The starting design was a helical minibinder of 85 residues that lay with its third and fourth helices against a largely helical face of its target, the tunicamycin resistance protein from Oceanobacillus. All structures and binding effects described here were computed rather than measured.

Target sequence: MIVWINGTFGVGKTETAKILHKRISNSFLYDPEEVGYLIKKQLPVELWKEDFQDHEEWSMWNYHLLKKVTTETEKVVIVPMTLTNELYYQEIIGRLKIEGIQIHHFTLVAEPQTILDRLMKRGDGNNEWIMNRTEKNVKQLSGASFQIHINTEKLTTEETASEVIKLMT

Starting binder sequence: SLAEKFLALIRFLEKQGYREAARAVRRFLRRSRRNGRSREVLEAVYEMLREFAAWARRKGLSEDSPEVQRFLRLFREIQEALQRQ

Structure prediction before any mutation:
């Protein structure tokens, strides 16, 4: 089975996923960003997209790797990844669901100011690409297609992980 | 009907010059009428999605574009229909 932790940058996806990995004894932490880095290393610069998710290979390779882990093992695969484009969501998550793989998708949400404050605190305040996208990501991820929403405004990361575990059972 | 919505999408894509995407939708429509929830229908659903997403990437279309939103509405209806069976 897959547990996908979605949300904009700075919402606490990675921290939540690490706690889930500690609490779920038969789990595997899977990072789709590593596939993005591999694509960039194996393509000449003139072929790079601004967002590595705009490479078809990113969707294709994540789909194949996730299918392999979920069909060839009994691991709970924990996937912290920002995924706001519904076509790309369907290429990975939608395809795996159609093929009969159990997937729990959660979107961590908070107020935009809370997210901006968290980004400043961790030193991403000078990353214009991240900061410029935060408000758009919050709006896109609030849509019904990105259910189930978990409001993290008044939750610690530990409490957020507890809510994920409660909703997946 | 869902078939009428697919035919409208095919005509829209053809009018815009997007022949590969239109062919993928047409192939799905033929397979879905023959097989219901069979493995062949599920493969056709993915082929349609992949071709449309590839086309959208090549055109640089955002998720907010009318073409992408029209396709996504139709795709969600397909997913609901497949889940009910």
């Amino acid at each position: 089975m897959i547990v996908w932790i979605n949300g904009t940058f700075g919402v606490g996806k990675t921290e939540t996923a690490k706690i889930l990995h500690k609490r779920i004894s038969n789990s595997f932490l899977y990072d789709p960003e590593e596939v993005g880095y591999l694509i960039k290393k194996q393509l000449p610069v003139e072929l790079w997209k601004e967002d590595f998710q705009d490479h078809e290979e990113w969707s294709m390779w994540n789909y194949h790797l996730l299918k392999k882990v979920t069909t060839e093992t009994e691991k709970v695969v924990i996937v912290p990844m920002t995924l706001t484009n519904e076509l790309y969501y369907q290429e990975i998550i939608g395809r795996l669901k159609i093929e009969g793989i159990q997937i729990h998708h959660f979107t961590l949400v908070a107020e935009p100011q809370t997210i901006l404050d968290r980004l400043m605190k961790r030193g991403d305040g000078n990353n214009e690409w991240i900061m410029n996208r935060t408000e758009k990501n919050v709006k896109q991820l609030s849509g019904a297609s990105f259910q189930i929403h978990i409001n993290t405004e008044k939750l610690t990361t530990e409490e957020t992980a507890s809510e994920v575990i409660k909703l997946m059972t | 009907s869902l078939a009428e919505k697919f035919l409208a999408l095919i005509r829209f894509l053809e009018k815009q010059g997007y022949r590969e995407a239109a062919r993928a939708v047409r192939r799905f429509l033929r397979r879905s009428r023959r097989n219901g929830r069979s493995r062949e229908v599920l493969e056709a659903v993915y082929e349609m999605l992949r071709e449309f997403a590839a086309w959208a990437r090549r055109k640089g279309l955002s998720e907010d574009s009318p073409e992408v939103q029209r396709f996504l509405r139709l795709f969600r209806e397909i997913q609901e229909a497949l889940q009910r069976q």

At the centre of the interface, the binder's Phe52, Val68, Phe71 and Leu72 gathered around the target's Leu87. Nearby, binder Leu49 lay across target Gln90 and Glu91, and binder Leu42 met target Ile98. Polar links surrounded this core, joining the binder's Tyr46, Arg57, Arg76 and Gln79 to the target's Arg95, Glu91, Glu86 and Gln90, respectively.

## Round 1: Position 52

The reading on phenylalanine 52 to leucine was a probable loss in predicted affinity. On helix 3, Phe52 had rested against the target's Leu87, which the smaller leucine only grazed. Elsewhere, binder Glu63 gained a hydrogen bond to target Gln140, and binder Arg57 lost its packing against target Asp54. Hydrophobicity without the ring's reach was apparently insufficient, and the starting design remained the running best.

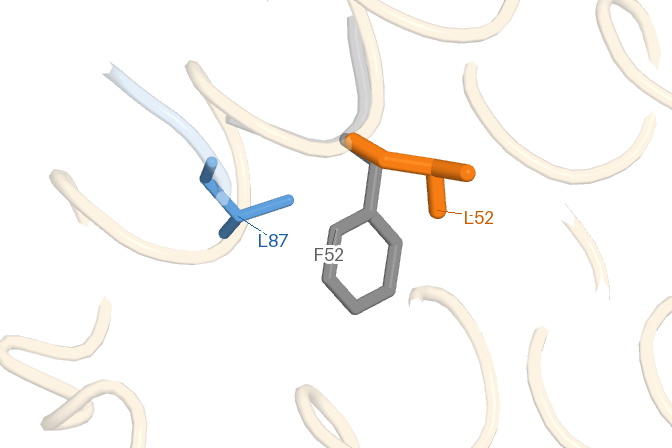
Phenylalanine 52 to leucine is shown beside target Leu87, with the old side chain gray, the new one orange and the target blue. Each close-up shows one of several predicted models, with close polar atoms joined by dashes; only those that persist from model to model count as bonds in the text.

## Round 2: Positions 52 and 75

Phenylalanine 52 to arginine and phenylalanine 75 to arginine on the binder sent predicted binding far below the running best. The rings had covered the target's Leu87 and Gln90, respectively, and the variant could not be placed reliably on the target. Burying two charges was probably costly, although neither mutation could be blamed separately. Both were discarded.

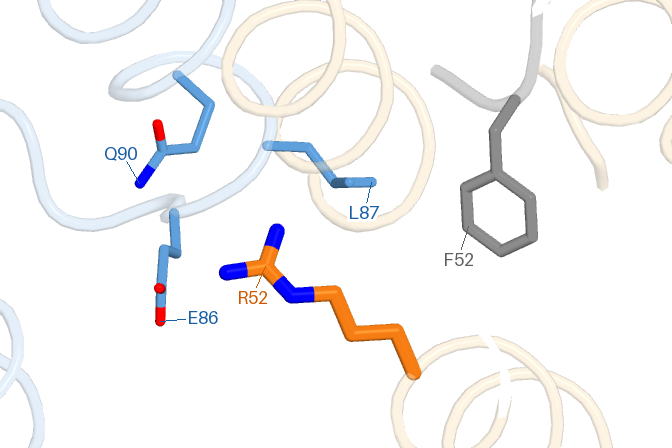
Phenylalanine 52 to arginine is overlaid on the earlier design's pose, near target Glu86, Leu87 and Gln90.

## Round 3: Positions 52 and 75 again

When phenylalanine 52 to tryptophan and phenylalanine 75 to leucine were applied, binding was expected to persist about unchanged. Leu75, on helix 4, still lay against the target's Gln90, whereas Trp52 lost the contact with target Leu87 and formed no lasting replacement. The contacts did not explain why that loss was tolerated. Neither mutation was kept.

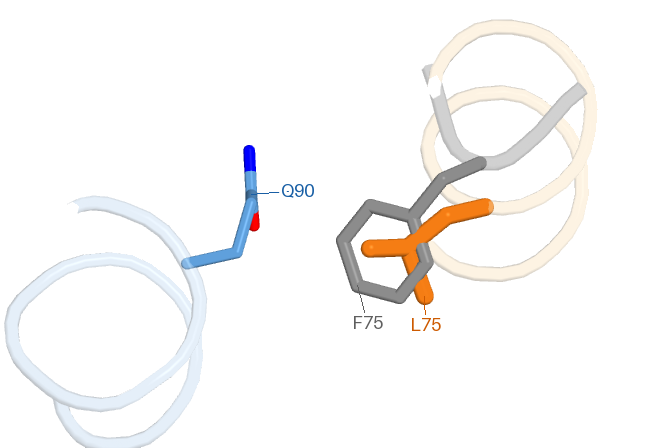
Phenylalanine 75 to leucine is shown beside target Gln90.

## Round 4: Positions 57 and 64

Put simply, arginine 57 to leucine with aspartate 64 to proline was predicted to make the binder stick far less tightly. Arg57, on helix 3, had formed a salt bridge with the target's Glu91 and hydrogen bonds to its Ser59 and Asp54 backbone, while lying against its Asp54, His55, Glu56 and Tyr88. Asp64, in a loop, had only brushed target Lys136.

No dependable bound arrangement emerged, and the pair was dropped. Leucine could supply none of arginine's polar bonds, a plausible cause, but proline might also have distorted the loop.

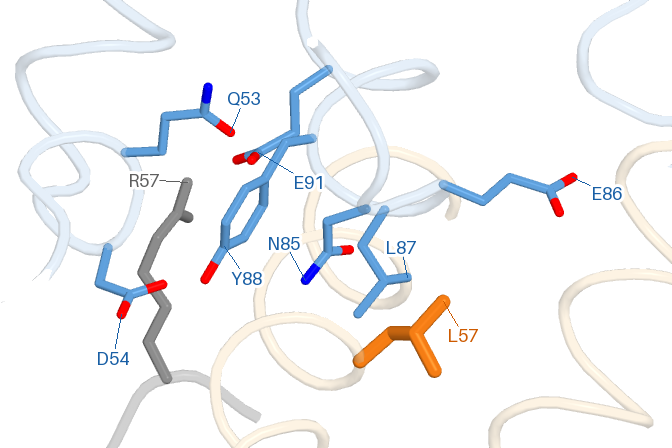
Arginine 57 to leucine is overlaid on the earlier design's pose, among target residues including Asp54, Tyr88 and Glu91.

## Round 5: Position 83

For glutamine 83 to lysine, the prediction was probably no real difference in affinity. Neither side chain, at this site on helix 4, held a persistent contact with the target, so the new charge had no evident partner there. The running best stood.

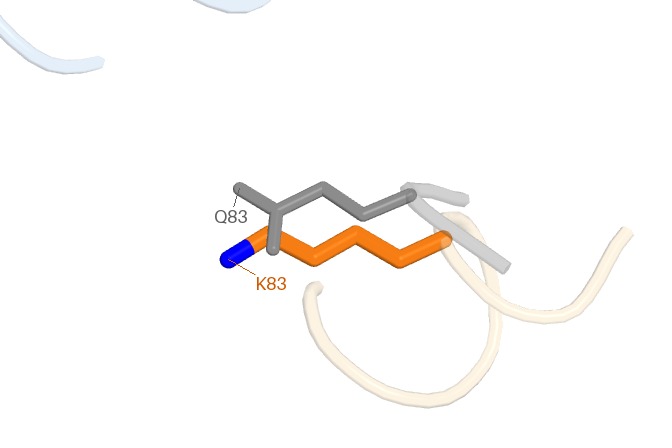
Glutamine 83 to lysine is shown with no target residue close enough to draw.

## Round 6: Positions 45 and 47

Valine 45 to histidine and glutamate 47 to aspartate on the binder brought computed binding up against the running best. Both lay on helix 3, where neither original residue had consistently touched the target. His45 now just reached target Ile98, while Asp47 stayed uninvolved. Binder Glu63 also settled against target Gln140, but packing was lost between binder Ala53 and target Glu91, and between binder Arg57 and target Asp54 and His55.

These mixed shifts offered no clear explanation, and neither mutation could be credited alone. Both entered the new running best.

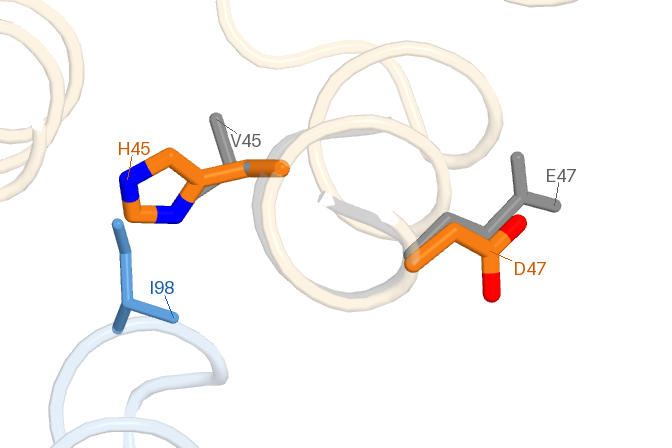
Valine 45 to histidine and glutamate 47 to aspartate are shown with target Ile98.

## Round 7: Positions 46 and 79

When tyrosine 46 to leucine and glutamine 79 to aspartate were introduced, the modelled hold on the target weakened sharply. Leu46, on helix 3, lay against the target's Arg95 and Ile98 but lacked tyrosine's hydrogen bond to Arg95. On helix 4, the shorter Asp79 gave up the hydrogen bond to target Gln90 and merely skimmed Ile98. Binder Ala53 regained its contact with target Glu91. Either missing bond, or both, might have accounted for the decline, and the mutations were set aside.

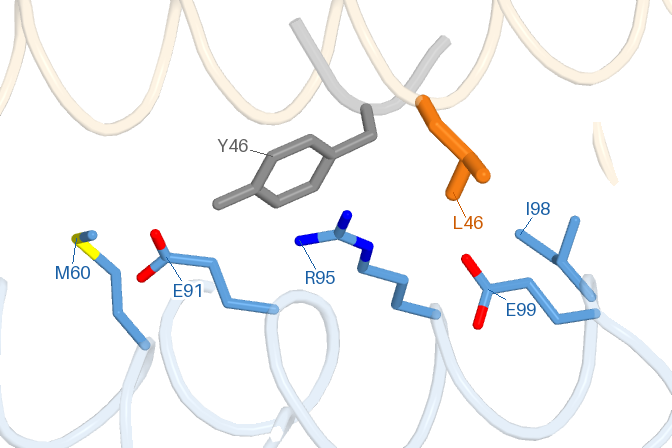
Tyrosine 46 to leucine is shown among target residues including Glu91, Arg95 and Ile98.

## Round 8: Position 52 revisited

In plain terms, phenylalanine 52 to leucine, now alongside His45 and Asp47, was expected to make the binder cling much less tightly. Leucine again scarcely reached the target's Leu87. Binder Ala53 returned to target Glu91, while binder Glu63 slipped away from target Gln140. A loss in two backgrounds suggested that the ring's coverage of Leu87 mattered, and Phe52 stayed.

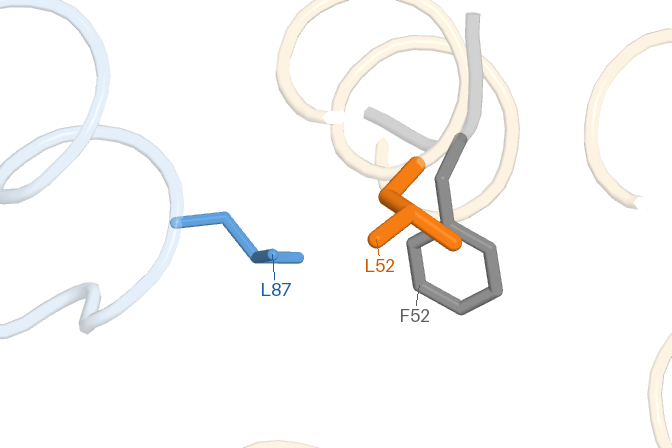
Phenylalanine 52 to leucine is shown next to target Leu87.

## Round 9: Positions 37 and 49

The verdict on arginine 37 to lysine with leucine 49 to lysine was a probable large loss in computed affinity. Arg37 had reached from a loop to hydrogen-bond with the backbone of target Ile98, and Leu49, on helix 3, had rested on target Gln90 and Glu91. The variant's position on the target was uncertain, so its contacts could not be assigned. A shorter reach at 37 or a buried charge at 49 could have contributed, and neither was retained.

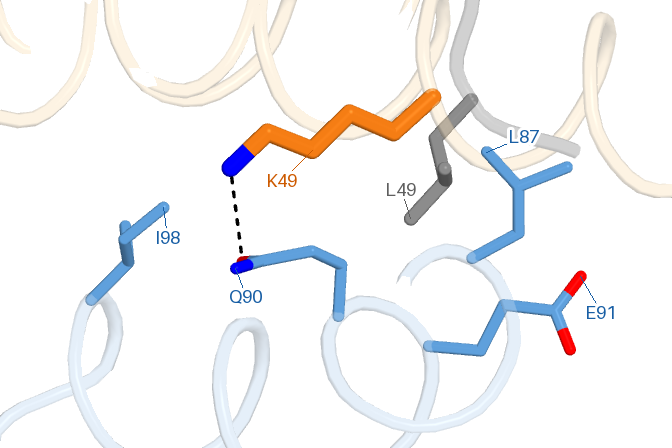
Leucine 49 to lysine is shown with target Leu87, Gln90, Glu91 and Ile98.

## Round 10: Position 63

Glutamate 63 to asparagine on the binder raised predicted binding above the running best. In the loop between helices 3 and 4, Glu63 had touched the target's Asn85 and Gln140 and hydrogen-bonded to the Asn85 backbone. Asn63 still touched Asn85 but bonded to the backbone of target Glu86 instead. A short, neutral amide plausibly fitted this backbone better, and it removed a negative charge near an acidic residue. The mutation was carried forward.

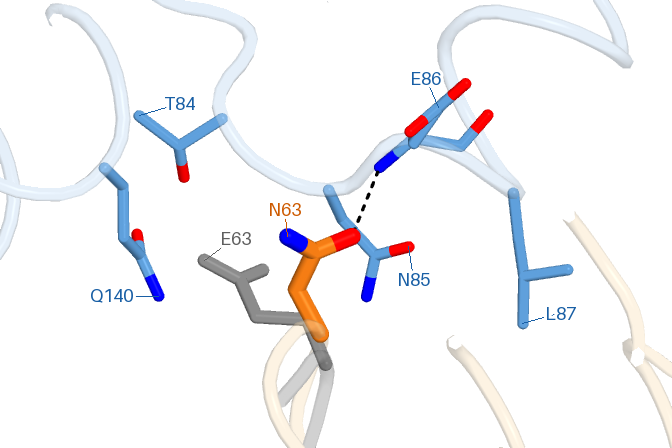
Glutamate 63 to asparagine is shown among target residues including Asn85, Glu86 and Gln140.

## Round 11: Position 55

When tryptophan 55 to tyrosine was applied, the association with the target was predicted to weaken. Neither residue at this helix 3 site engaged the target consistently, so the contacts left the result unexplained. The larger ring might have supported the binder's own fold. Trp55 was retained.

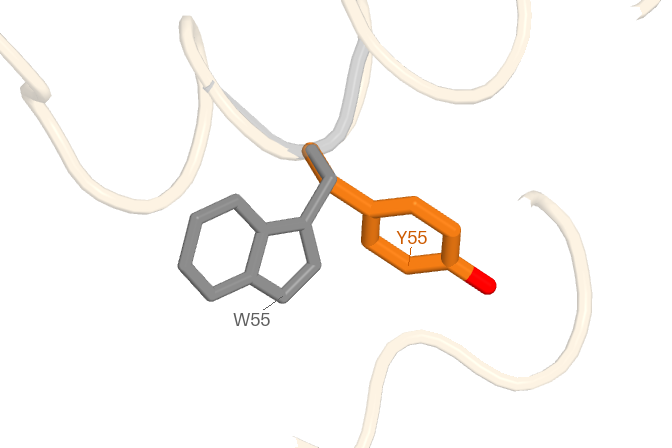
Tryptophan 55 to tyrosine is shown with no target residue near enough to appear.

## Round 12: Position 49

Simply stated, leucine 49 to lysine on its own made the modelled binder stick far less tightly. Leucine had fitted against the target's Gln90 and Glu91, whereas the lysine variant again had no trustworthy placement and was rejected. This mutation was therefore sufficient for a large loss without the change at position 37. Although a glutamate might seem to invite lysine, leucine probably covered the nonpolar stems of these target residues, where a charge would be poorly solvated.

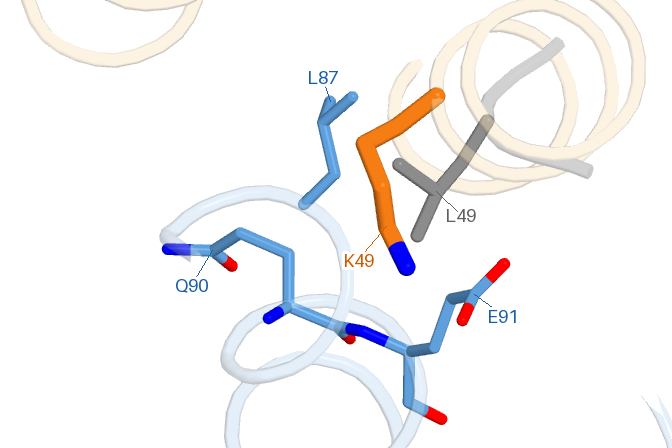
Leucine 49 to lysine is shown beside target Leu87, Gln90 and Glu91.

## Round 13: Positions 45 and 46

The reading on histidine 45 to leucine with tyrosine 46 to phenylalanine was probably no real change in predicted affinity. Leu45, like histidine, only brushed the target's Ile98. Phe46 kept tyrosine's contact with target Arg95 and spread onto Gly94 and Ile98. The binder's Asn63 and Gln69 gained hydrogen bonds to target Glu86, with Asn63 also nestling against it. The tyrosine hydroxyl thus seemed dispensable in this pairing, but the added contacts brought no clear benefit, and the running best was unchanged.

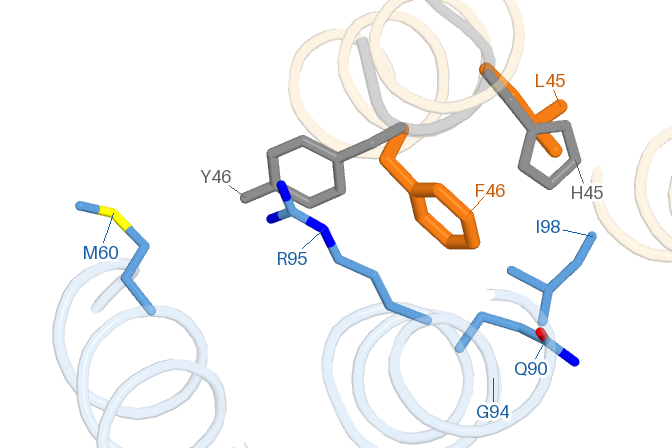
Tyrosine 46 to phenylalanine and histidine 45 to leucine are shown with target residues including Gly94, Arg95 and Ile98.

## Round 14: Positions 38 and 83

Serine 38 to isoleucine and glutamine 83 to lysine on the binder moved computed binding up relative to the running best. Neither position 38, on helix 3, nor position 83 had a stable target contact before or after. Elsewhere, binder Arg57 recovered its packing against target Asp54, and binder Asn63 added packing and a hydrogen bond with target Glu86, so the effect appeared indirect. Lys83 alone had made little difference in round 5, which hinted at a role for Ile38, but that test used another background. Both mutations were kept.

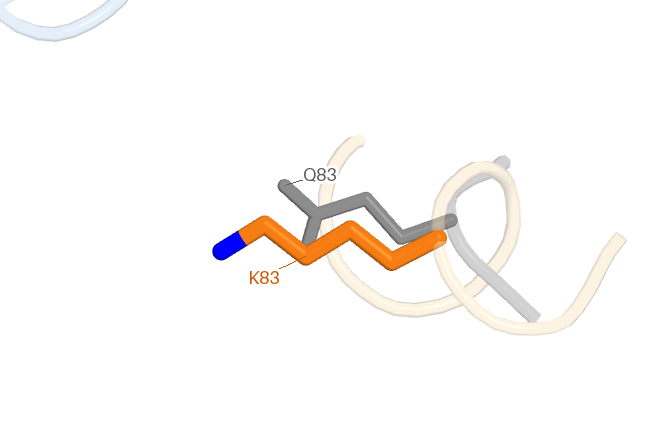
Glutamine 83 to lysine is shown without target residues, none being close enough to draw.

## Round 15: Positions 8 and 42

When alanine 8 to proline and leucine 42 to isoleucine were applied, binding was expected to stay much the same. Position 8, on helix 1, made no regular target contact with either residue, and Ile42, on helix 3, preserved leucine's hydrophobic contact with target Ile98. Around target Glu86, binder Arg76 gained packing, while binder Asn63 lost packing and a hydrogen bond and binder Gln69 lost its hydrogen bond. Despite proline's tendency to disrupt helices, the pair showed no clear net cost, but it was not adopted.

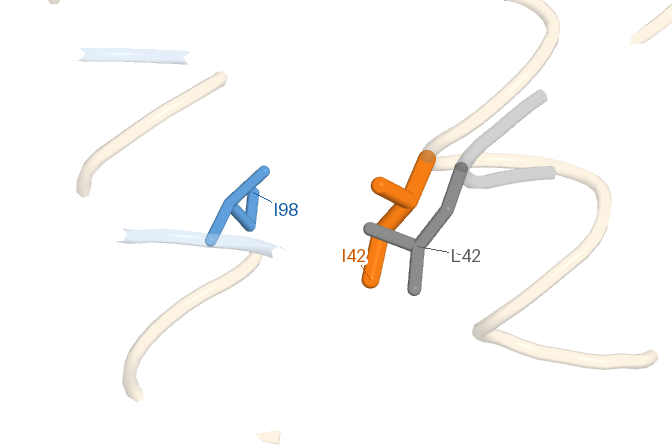
Leucine 42 to isoleucine is shown beside target Ile98.

## The resulting design and its lessons

The best design overall came from round 14 and was predicted to bind far better than the start. It carried serine 38 to isoleucine, valine 45 to histidine, glutamate 47 to aspartate, glutamate 63 to asparagine and glutamine 83 to lysine.

Final binder sequence: SLAEKFLALIRFLEKQGYREAARAVRRFLRRSRRNGRIREVLEAHYDMLREFAAWARRKGLSNDSPEVQRFLRLFREIQEALKRQ

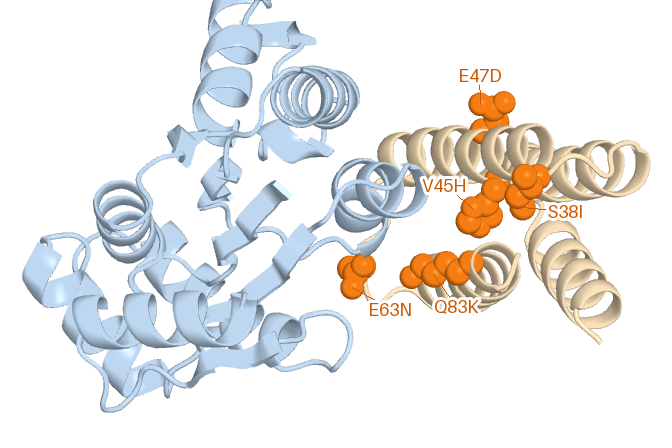
The whole final complex is shown with the target pale blue, the binder pale orange and the side chains that differ from the start as orange spheres.

The predictions favored a hydrophobic cluster around the target's Leu87, formed by the binder's Leu49, Phe52, Ala53, Val68, Phe71 and Leu72. Phenylalanine was preferred to leucine at 52, although tryptophan was tolerated together with leucine at 75. Further out, leucine or isoleucine at 42 served against target Ile98, and an aromatic ring at 46 against target Arg95.

Around this core, the favored design used polar side chains. Its Arg57 paired with target Glu91, its Gln79 with target Gln90, and its Asn63, Gln69 and Arg76 with target Glu86, the neutral amide at 63 being preferred to glutamate. Residues outside the interface also counted, as the preference for binder Trp55 showed.

The clearest changes to avoid were lysine at 49 and leucine at 52. With less certainty about each mutation's share, the predictions also disfavored pairs that put arginine at 52 and 75, replaced Arg57 while adding a loop proline, or shortened the side chains at both 46 and 79.